# Designing a minibinder for an HPr family phosphocarrier protein

The target is an HPr family phosphocarrier protein from Bacillota.

Target sequence: MVEEKVVLDNDIGLMGRPAANFIQTAKKFLADVYLERDHKVFNGKSIMSVLSMGAGKGAKFTLRTDGPDEKEALEALLTYLKHDITLY

Starting binder sequence: SVEEKLKNIEDSLKEVFEFILEEQGIKIDMKYYYDEKEGKHILRIKAILKNGEVRKIRLANASIEEITEIFDKGFDKYESGELEEYLDELSQ

Here is the predicted structure of the unmutated complex.
């Protein structure tokens, strides 16, 4: 299990198309993907769960991955959240 | 309550599914309301396919877990190219 704290800097946050793209990336990995915000845990492979988190611009949360490819998953999702989130 | 949770995310759900379905030419609309005549909470989803055909889905007293499963599976079926088949199943 590995984790990293994230602060969203894009205008929309993790909603709309950014959220859809996050899910598509997360599903490429075997590891479980979790988002933790305000003491609640959300399933990072569920579009309903991610939208329920309500993470707008500036939102802070912990990204956690747990599984055989957990480091690769964490790196890919962090790259997405910090750099690629507005490309698509 | 289911009503409050769904109301809070309804616009985001519409936005997500409108964006991912736009390339397939599918338009979607949803409403969640209390039907006083039946005494039930209704989730109504209307999908207009590219060819103009309409699929109507109506769920009575669906739990938040059931609604979550429907939308999560809908996203998966979109990704696998099986969304119209899924809409047909739901609209029965």
């Amino acid at each position: 299990m590995v984790e990293e704290k994230v602060v969203l800097d894009n205008d929309i946050g993790l909603m709309g198309r950014p959220a859809a793209n996050f899910i598509q990336t997360a599903k490429k990995f075997l590891a479980d993907v979790y988002l933790e915000r305000d003491h609640k845990v959300f399933n990072g492979k569920s579009i309903m769960s991610v939208l329920s988190m309500g993470a707008g611009k500036g939102a802070k949360f912990t990204l956690r991955t747990d599984g055989p490819d957990e480091k690769e998953a964490l790196e890919a999702l962090l790259t997405y959240l910090k750099h690629d989130i507005t490309l698509y | 309550s289911v009503e409050e949770k769904l109301k809070n995310i309804e616009d985001s759900l519409k936005e997500v599914f409108e964006f991912i379905l736009e390339e397939q030419g599918i338009k979607i609309d949803m409403k969640y309301y209390y039907d006083e005549k039946e005494g039930k909470h209704i989730l109504r989803i209307k999908a207009i396919l590219k060819n103009g055909e309409v699929r109507k889905i109506r769920l009575a007293n669906a739990s938040i877990e059931e609604i979550t499963e429907i939308f999560d599976k809908g996203f998966d079926k979109y990704e696998s190219g099986e969304l119209e088949e899924y809409l047909d199943e739901l609209s029965q």

Nothing here has been measured in a lab; the structures and the effects of all mutations are computed predictions.

## 1. Phe75→Leu

What does Phe75→Leu do in the binder's second helix? Predicted affinity stays about the same. The phenylalanine rests against target Ala20, Ile23, Gln24 and Ile47, while leucine keeps only Ile47 and adds Lys27. New contacts from binder Ile20 to target Ala20 and binder Glu79 to target Lys27 may compensate. The starting design remains the parent sequence, on which the next variant is built.

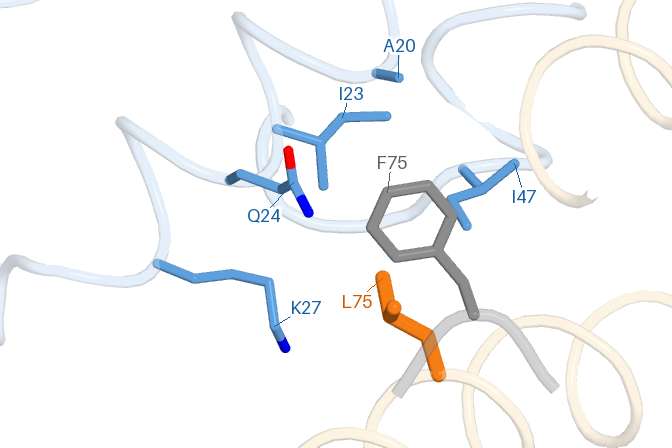
Phe75→Leu beside target Ala20, Ile23, Gln24, Lys27 and Ile47, with the old side chain gray, the new one orange and target residues blue. Here and below, any dashes link polar atoms that lie close in one sampled model; only those that persist from model to model count as bonds in the text.

## 2. Leu21→His

How does the binder respond to Leu21→His in its first helix? This mutation is expected to enhance affinity, and it is carried forward. Neither side chain stays in touch with the target, so the effect is probably indirect. Binder Glu23 gains a salt bridge to target Arg17, while binder Val16 loses target Gly16 and Ile47, and binder Phe75 loses target Gln24.

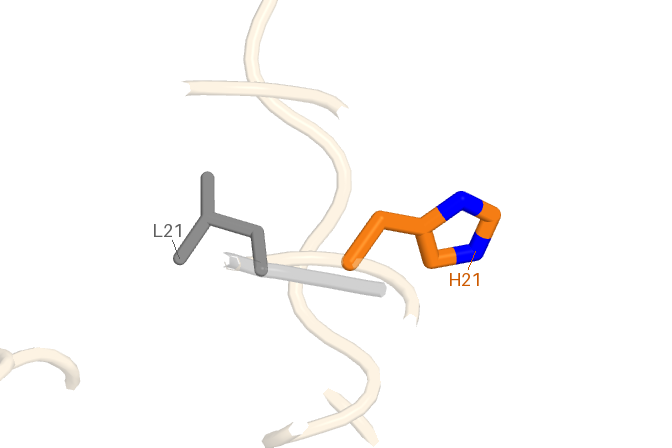
Leu21→His, with no target residue near enough to draw.

## 3. Thr68→Val

What follows from Thr68→Val in the binder's second helix? The predicted effect is neutral, so threonine stays. Valine has a similar shape without the hydroxyl, and both lie against target Met48. Binder Leu13 loses its own contact with that methionine at no apparent cost.

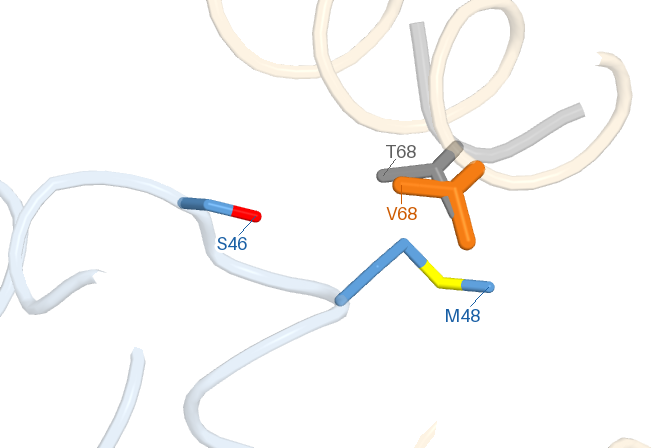
Thr68→Val near target Ser46 and Met48.

## 4. Leu13→Ala + Glu15→Asp

What happens when Leu13→Ala + Glu15→Asp shortens two side chains in the binder's first helix? The pair is expected to reduce affinity and is dropped. Leu13 lies against target Met48, whereas alanine only grazes target Leu51. Aspartate keeps just a trace of the glutamate's contact with target Gly16, and binder Asp72 stops packing against target Met48. Looser packing could explain the result, though neither mutation can be singled out.

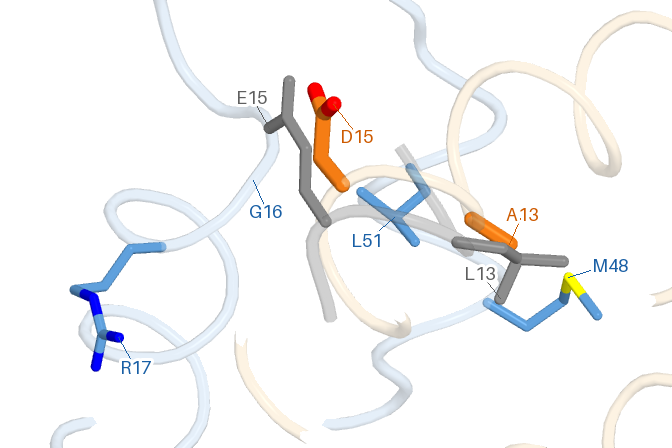
Leu13→Ala + Glu15→Asp with target Gly16, Arg17, Met48 and Leu51.

## 5. Thr68→Ile

How does the binder fare with the larger side chain of Thr68→Ile? Expected affinity is essentially unchanged, as is the parent sequence. Isoleucine meets target Met48 just as threonine and valine do, suggesting that any of these beta-branched residues supplies enough surface.

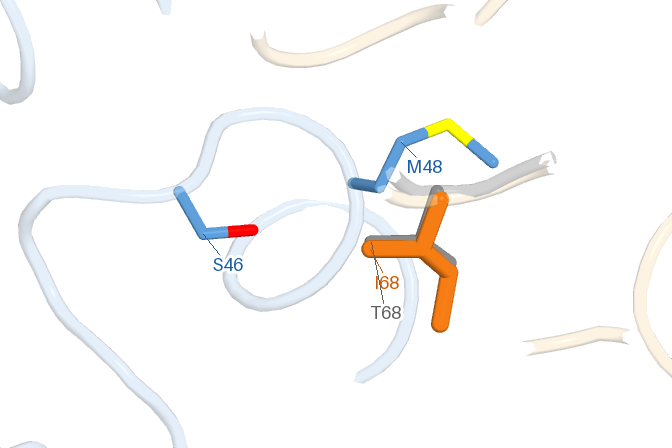
Thr68→Ile alongside target Ser46 and Met48.

## 6. Glu15→Gly

What comes of removing a binder side chain with Glu15→Gly? The predicted effect is negative, and glutamate is retained. Glycine hardly reaches target Gly16, which the glutamate covers. Binder Val16 and Phe75 recover their earlier contacts, but binder Leu13 leaves target Met48 and binder Glu23 loses its salt bridge to target Arg17. Glycine may cost both contact surface and helix stability.

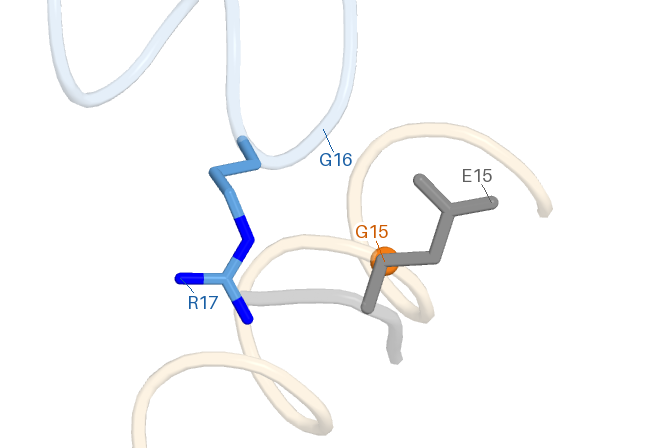
Glu15→Gly next to target Gly16 and Arg17.

## 7. Phe19→Arg

What is the effect of Phe19→Arg in the binder's first helix? It is expected to reduce affinity and is set aside. The ring lies against target Arg17 and Ala20, and arginine trades these contacts for hydrogen bonds to target Asn21 and Gln24. Binder Ser12 gains a hydrogen bond to the backbone of target Gly16, but Ile9, Leu13 and Glu23 of the binder each lose a contact. Plausibly, the new bonds cannot repay the lost ring packing and the extra positive charge near target Arg17.

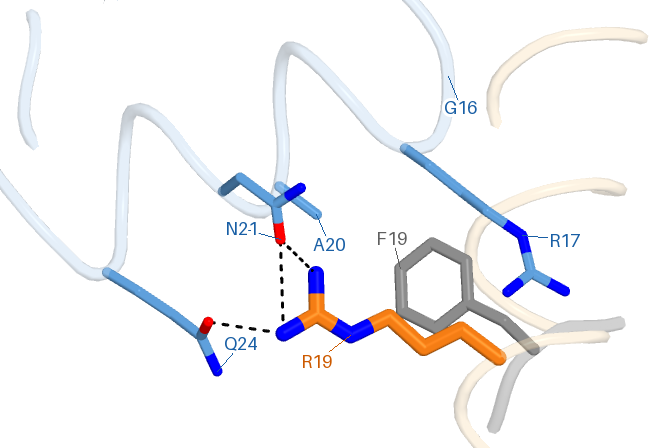
Phe19→Arg among target Gly16, Arg17, Ala20, Asn21 and Gln24.

## 8. Glu79→Leu + Ser80→Thr

Where does Glu79→Leu + Ser80→Thr, in the second helix, take the binder? The predicted effect is positive, and both mutations enter the parent sequence. Leucine keeps the glutamate's contact with target Gln24 but gives up its salt bridge to target Lys27. Position 80 has no lasting target contact either way.

Binder Asp76 now rests against target Lys27, and binder Ser12 and Val16 engage target Gly16, although binder Glu23 loses target Arg17. Leucine may suit the carbon portion of the target's glutamine, but this variant cannot separate the two mutations.

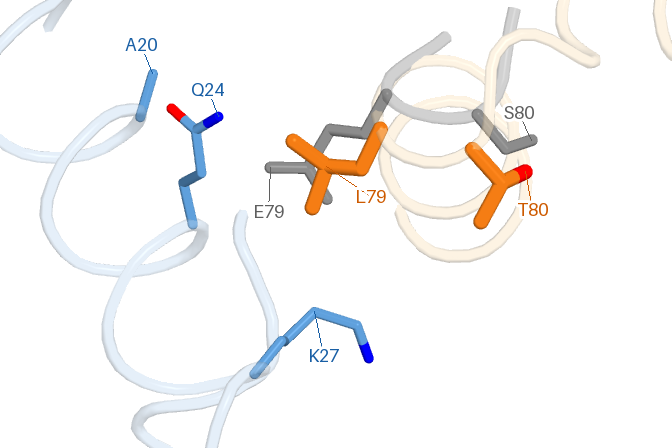
Glu79→Leu + Ser80→Thr by target Ala20, Gln24 and Lys27.

## 9. Phe75→Tyr

What does the binder make of the hydroxyl added by Phe75→Tyr? Affinity is expected to fall sharply, so phenylalanine stays. Tyrosine keeps the contacts with target Ala20, Ile23 and Ile47 and adds a hydrogen bond to the Ala20 backbone, while binder Val16 loses target Gly16. These changes hardly account for so large a drop. One possibility is that the nonpolar patch accommodates a hydroxyl poorly, even with a bonding partner.

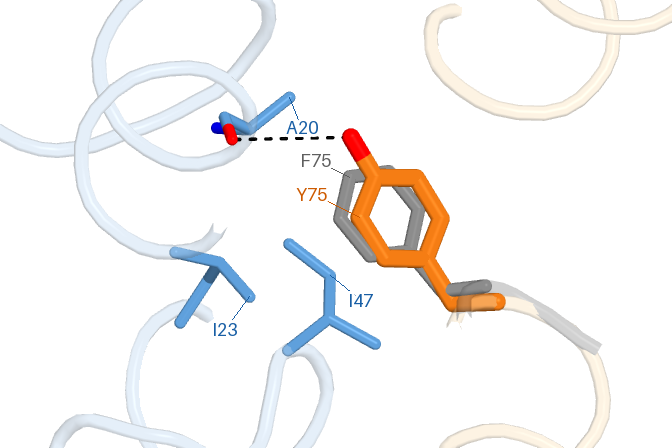
Phe75→Tyr against target Ala20, Ile23 and Ile47.

## 10. Glu23→Asn + Tyr34→Phe + Asp88→Glu

What results from Glu23→Asn + Tyr34→Phe + Asp88→Glu, in the binder's first helix, first strand and third helix? Together they are expected to enhance affinity, and all are kept. None of these positions holds a persistent target contact before or after. Binder Phe19 gains target Asn21 and binder Asp76 stops packing against target Lys27, but the contacts leave the gain unexplained.

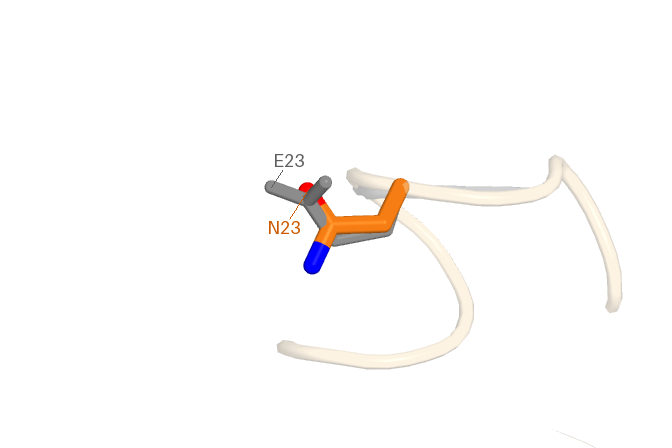
Glu23→Asn, with the target too distant for any residue to appear.

## 11. Ser12→Glu

How does Ser12→Glu play out in the binder's first helix? There is no appreciable change in predicted affinity, and the parent sequence keeps serine. Both residues hydrogen-bond to the backbone of target Gly16 and touch target Leu51. Glutamate also lies along target Met15 and Gly16, but that extra surface seems to add little.

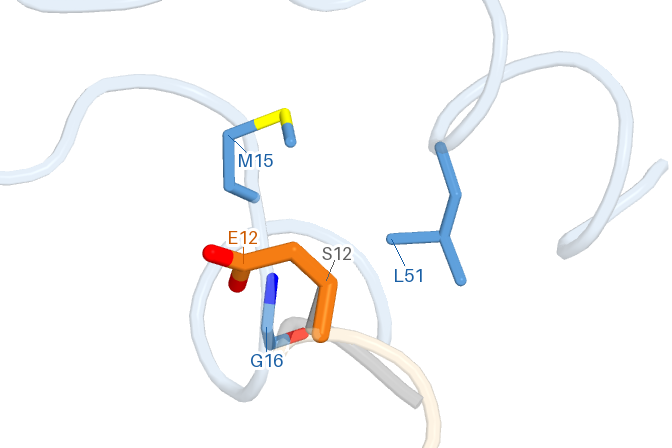
Ser12→Glu with target Met15, Gly16 and Leu51.

## 12. Glu15→Asp + Val16→Ile + Phe19→His

What happens to the binder's first helix with Glu15→Asp + Val16→Ile + Phe19→His? The predicted effect is positive, making this the new parent sequence. Asp15 keeps the contact with target Gly16 and adds target Arg17, through packing, a salt bridge and a hydrogen bond to its backbone. Where valine touches only target Ile47, isoleucine also reaches Gly16, Ala20 and Leu51. The ring at binder position 19 moves from target Ala20 and Asn21 to Arg17.

Fuller nonpolar packing and a closer hold on the arginine probably outweigh the contacts lost by binder Leu13 and Leu79. No single mutation can take the credit, and Glu15→Asp also appears in the unfavorable variant 4, so its value may depend on its neighbors.

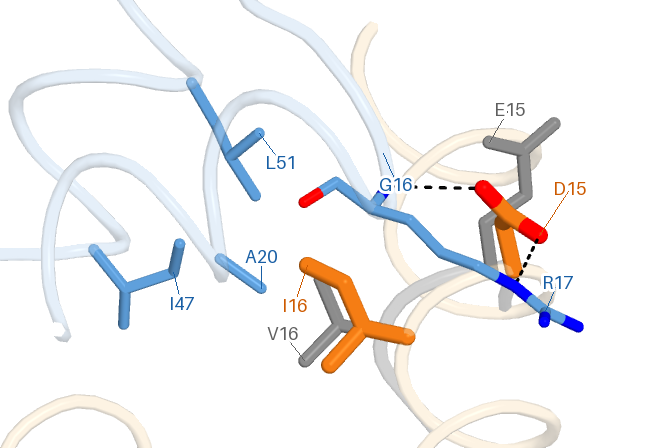
Val16→Ile and Glu15→Asp facing target Gly16, Arg17, Ala20, Ile47 and Leu51.

## 13. Phe71→Arg + Phe75→Tyr + Asp76→Glu

How does the binder's second helix respond to Phe71→Arg + Phe75→Tyr + Asp76→Glu? The predicted effect is strongly negative, and the variant is discarded. In the parent sequence, Phe71 covers target Met48, Phe75 sits on target Ala20, Ile23 and Ile47, and Asp76 forms a salt bridge with target Lys27. The variant cannot be placed reliably on the target, so its contacts are unknown. Tyr75 is already unfavorable alone, and a charge beside the methionine may add to the cost.

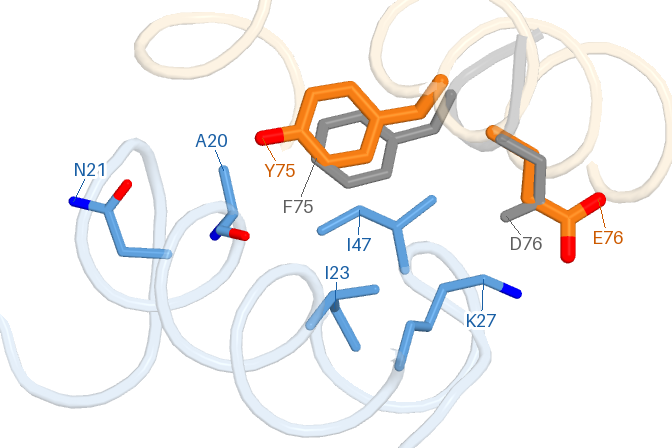
Phe75→Tyr and Asp76→Glu, overlaid on the parent sequence's pose, with target Ala20, Asn21, Ile23, Lys27 and Ile47.

## 14. Leu13→Phe + Leu79→Pro

What about Leu13→Phe + Leu79→Pro, one in each of the binder's contacting helices? This pair is expected to reduce affinity greatly, and neither is kept. Phe13 reaches target Met48 and Leu51, where leucine only brushes Leu51, but binder Ile16 loses that same target leucine. Proline nearly abandons target Gln24, which binder Phe75 picks up. Proline may distort its helix, or the ring may crowd its neighbors; the variant cannot distinguish these causes.

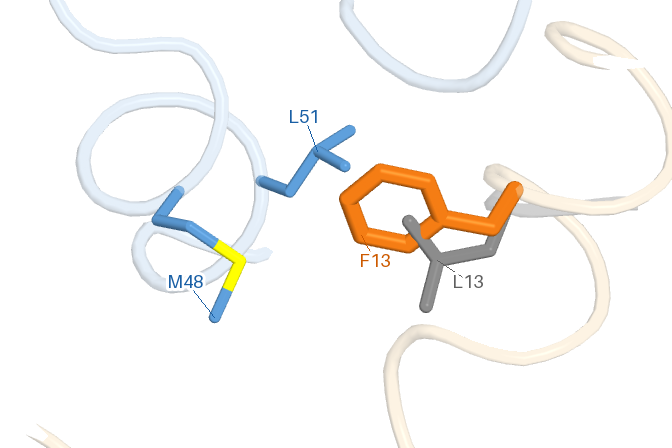
Leu13→Phe near target Met48 and Leu51.

## 15. Phe75→Tyr

How does Phe75→Tyr alone behave in the current parent sequence? It is again expected to reduce affinity, though less severely, and is left out. Tyrosine hydrogen-bonds to the backbone of target Ala20 and still touches Ala20 and Ile23, but loses Ile47. Binder Asp72 also stops packing against target Met48. Accommodating the hydroxyl may pull the ring from its best position.

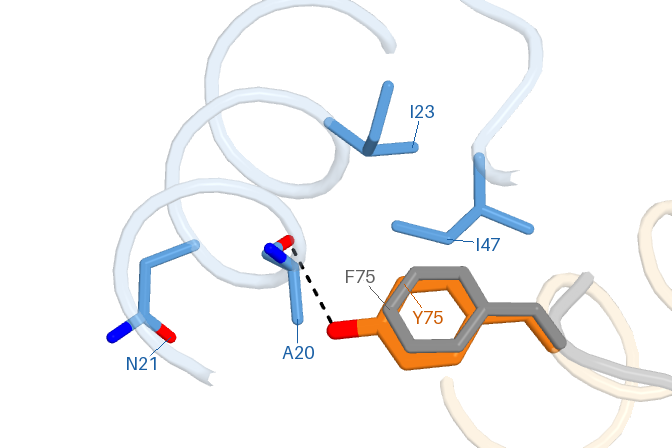
Phe75→Tyr amid target Ala20, Asn21, Ile23 and Ile47.

## 16. Leu79→Glu

What does restoring the binder's original residue with Leu79→Glu do? The predicted effect is negative, so leucine remains. Glutamate keeps the contact with target Gln24 and adds a hydrogen bond to its backbone, but the earlier salt bridge to target Lys27 does not return. Since binder Thr80 is still present, this suggests that leucine itself contributes, perhaps through nonpolar contact or helix stability.

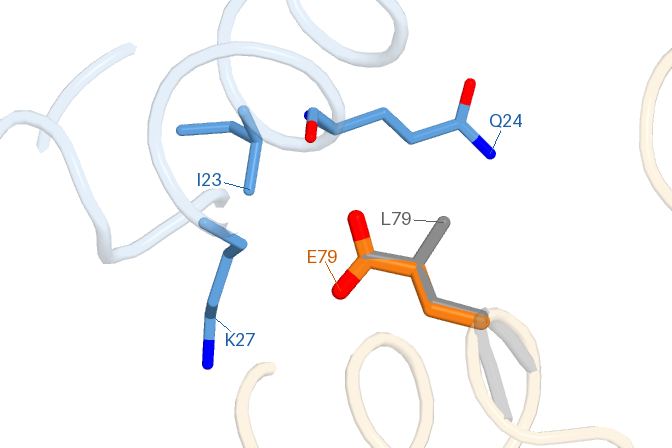
Leu79→Glu beside target Ile23, Gln24 and Lys27.

## What this target wants from a binder

The best design is variant 12, which also carries the mutations of variants 2, 8 and 10. Its modelled interface is confident, and it is expected to enhance affinity greatly over the starting design.

Final binder sequence: SVEEKLKNIEDSLKDIFEHIHENQGIKIDMKYYFDEKEGKHILRIKAILKNGEVRKIRLANASIEEITEIFDKGFDKYLTGELEEYLEELSQ

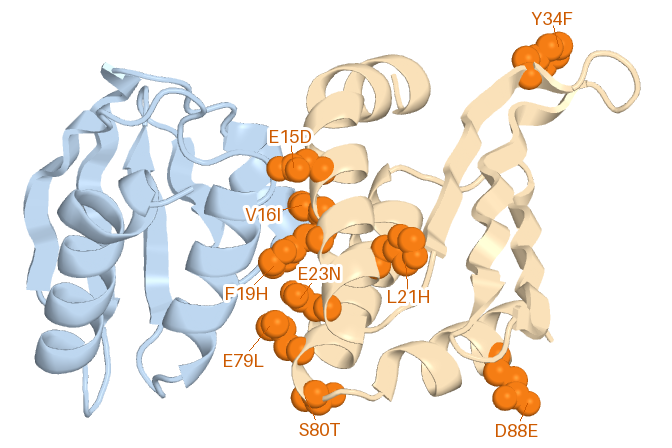
The final complex, with the target pale blue, the binder pale orange and side chains that differ from the start as orange spheres.

The predictions favor two helices that cover the target's nonpolar surface. Binder Ile9, Ile16, Thr68 and Phe71 between them cover target Ile47, Met48 and Leu51, with threonine, valine or isoleucine all tolerated at position 68. Binder position 75, facing target Ala20, Ile23 and Ile47, suits phenylalanine, and leucine does about as well in the starting design. At binder position 79, leucine is preferred to glutamate against target Gln24.

Polar contacts border this surface. Binder Asp15, Glu18 and Glu22 form salt bridges with target Arg17, and binder His19 lies against it. Serine or glutamate at binder position 12 bonds to the backbone of target Gly16. Binder Asp72, never mutated here, bonds to target Ser46 and the backbone of Ile47 and Met48, while binder Asp76 pairs with target Lys27.

In the binder, the predictions argue against Tyr75, Gly15, Arg19 and Glu79. Ala13, Phe13, Arg71, Glu76 and Pro79 appear only in unfavorable combinations, so their individual effects are uncertain. An added hydrogen bond is no guarantee of better predicted affinity here, and positions away from the target can also matter.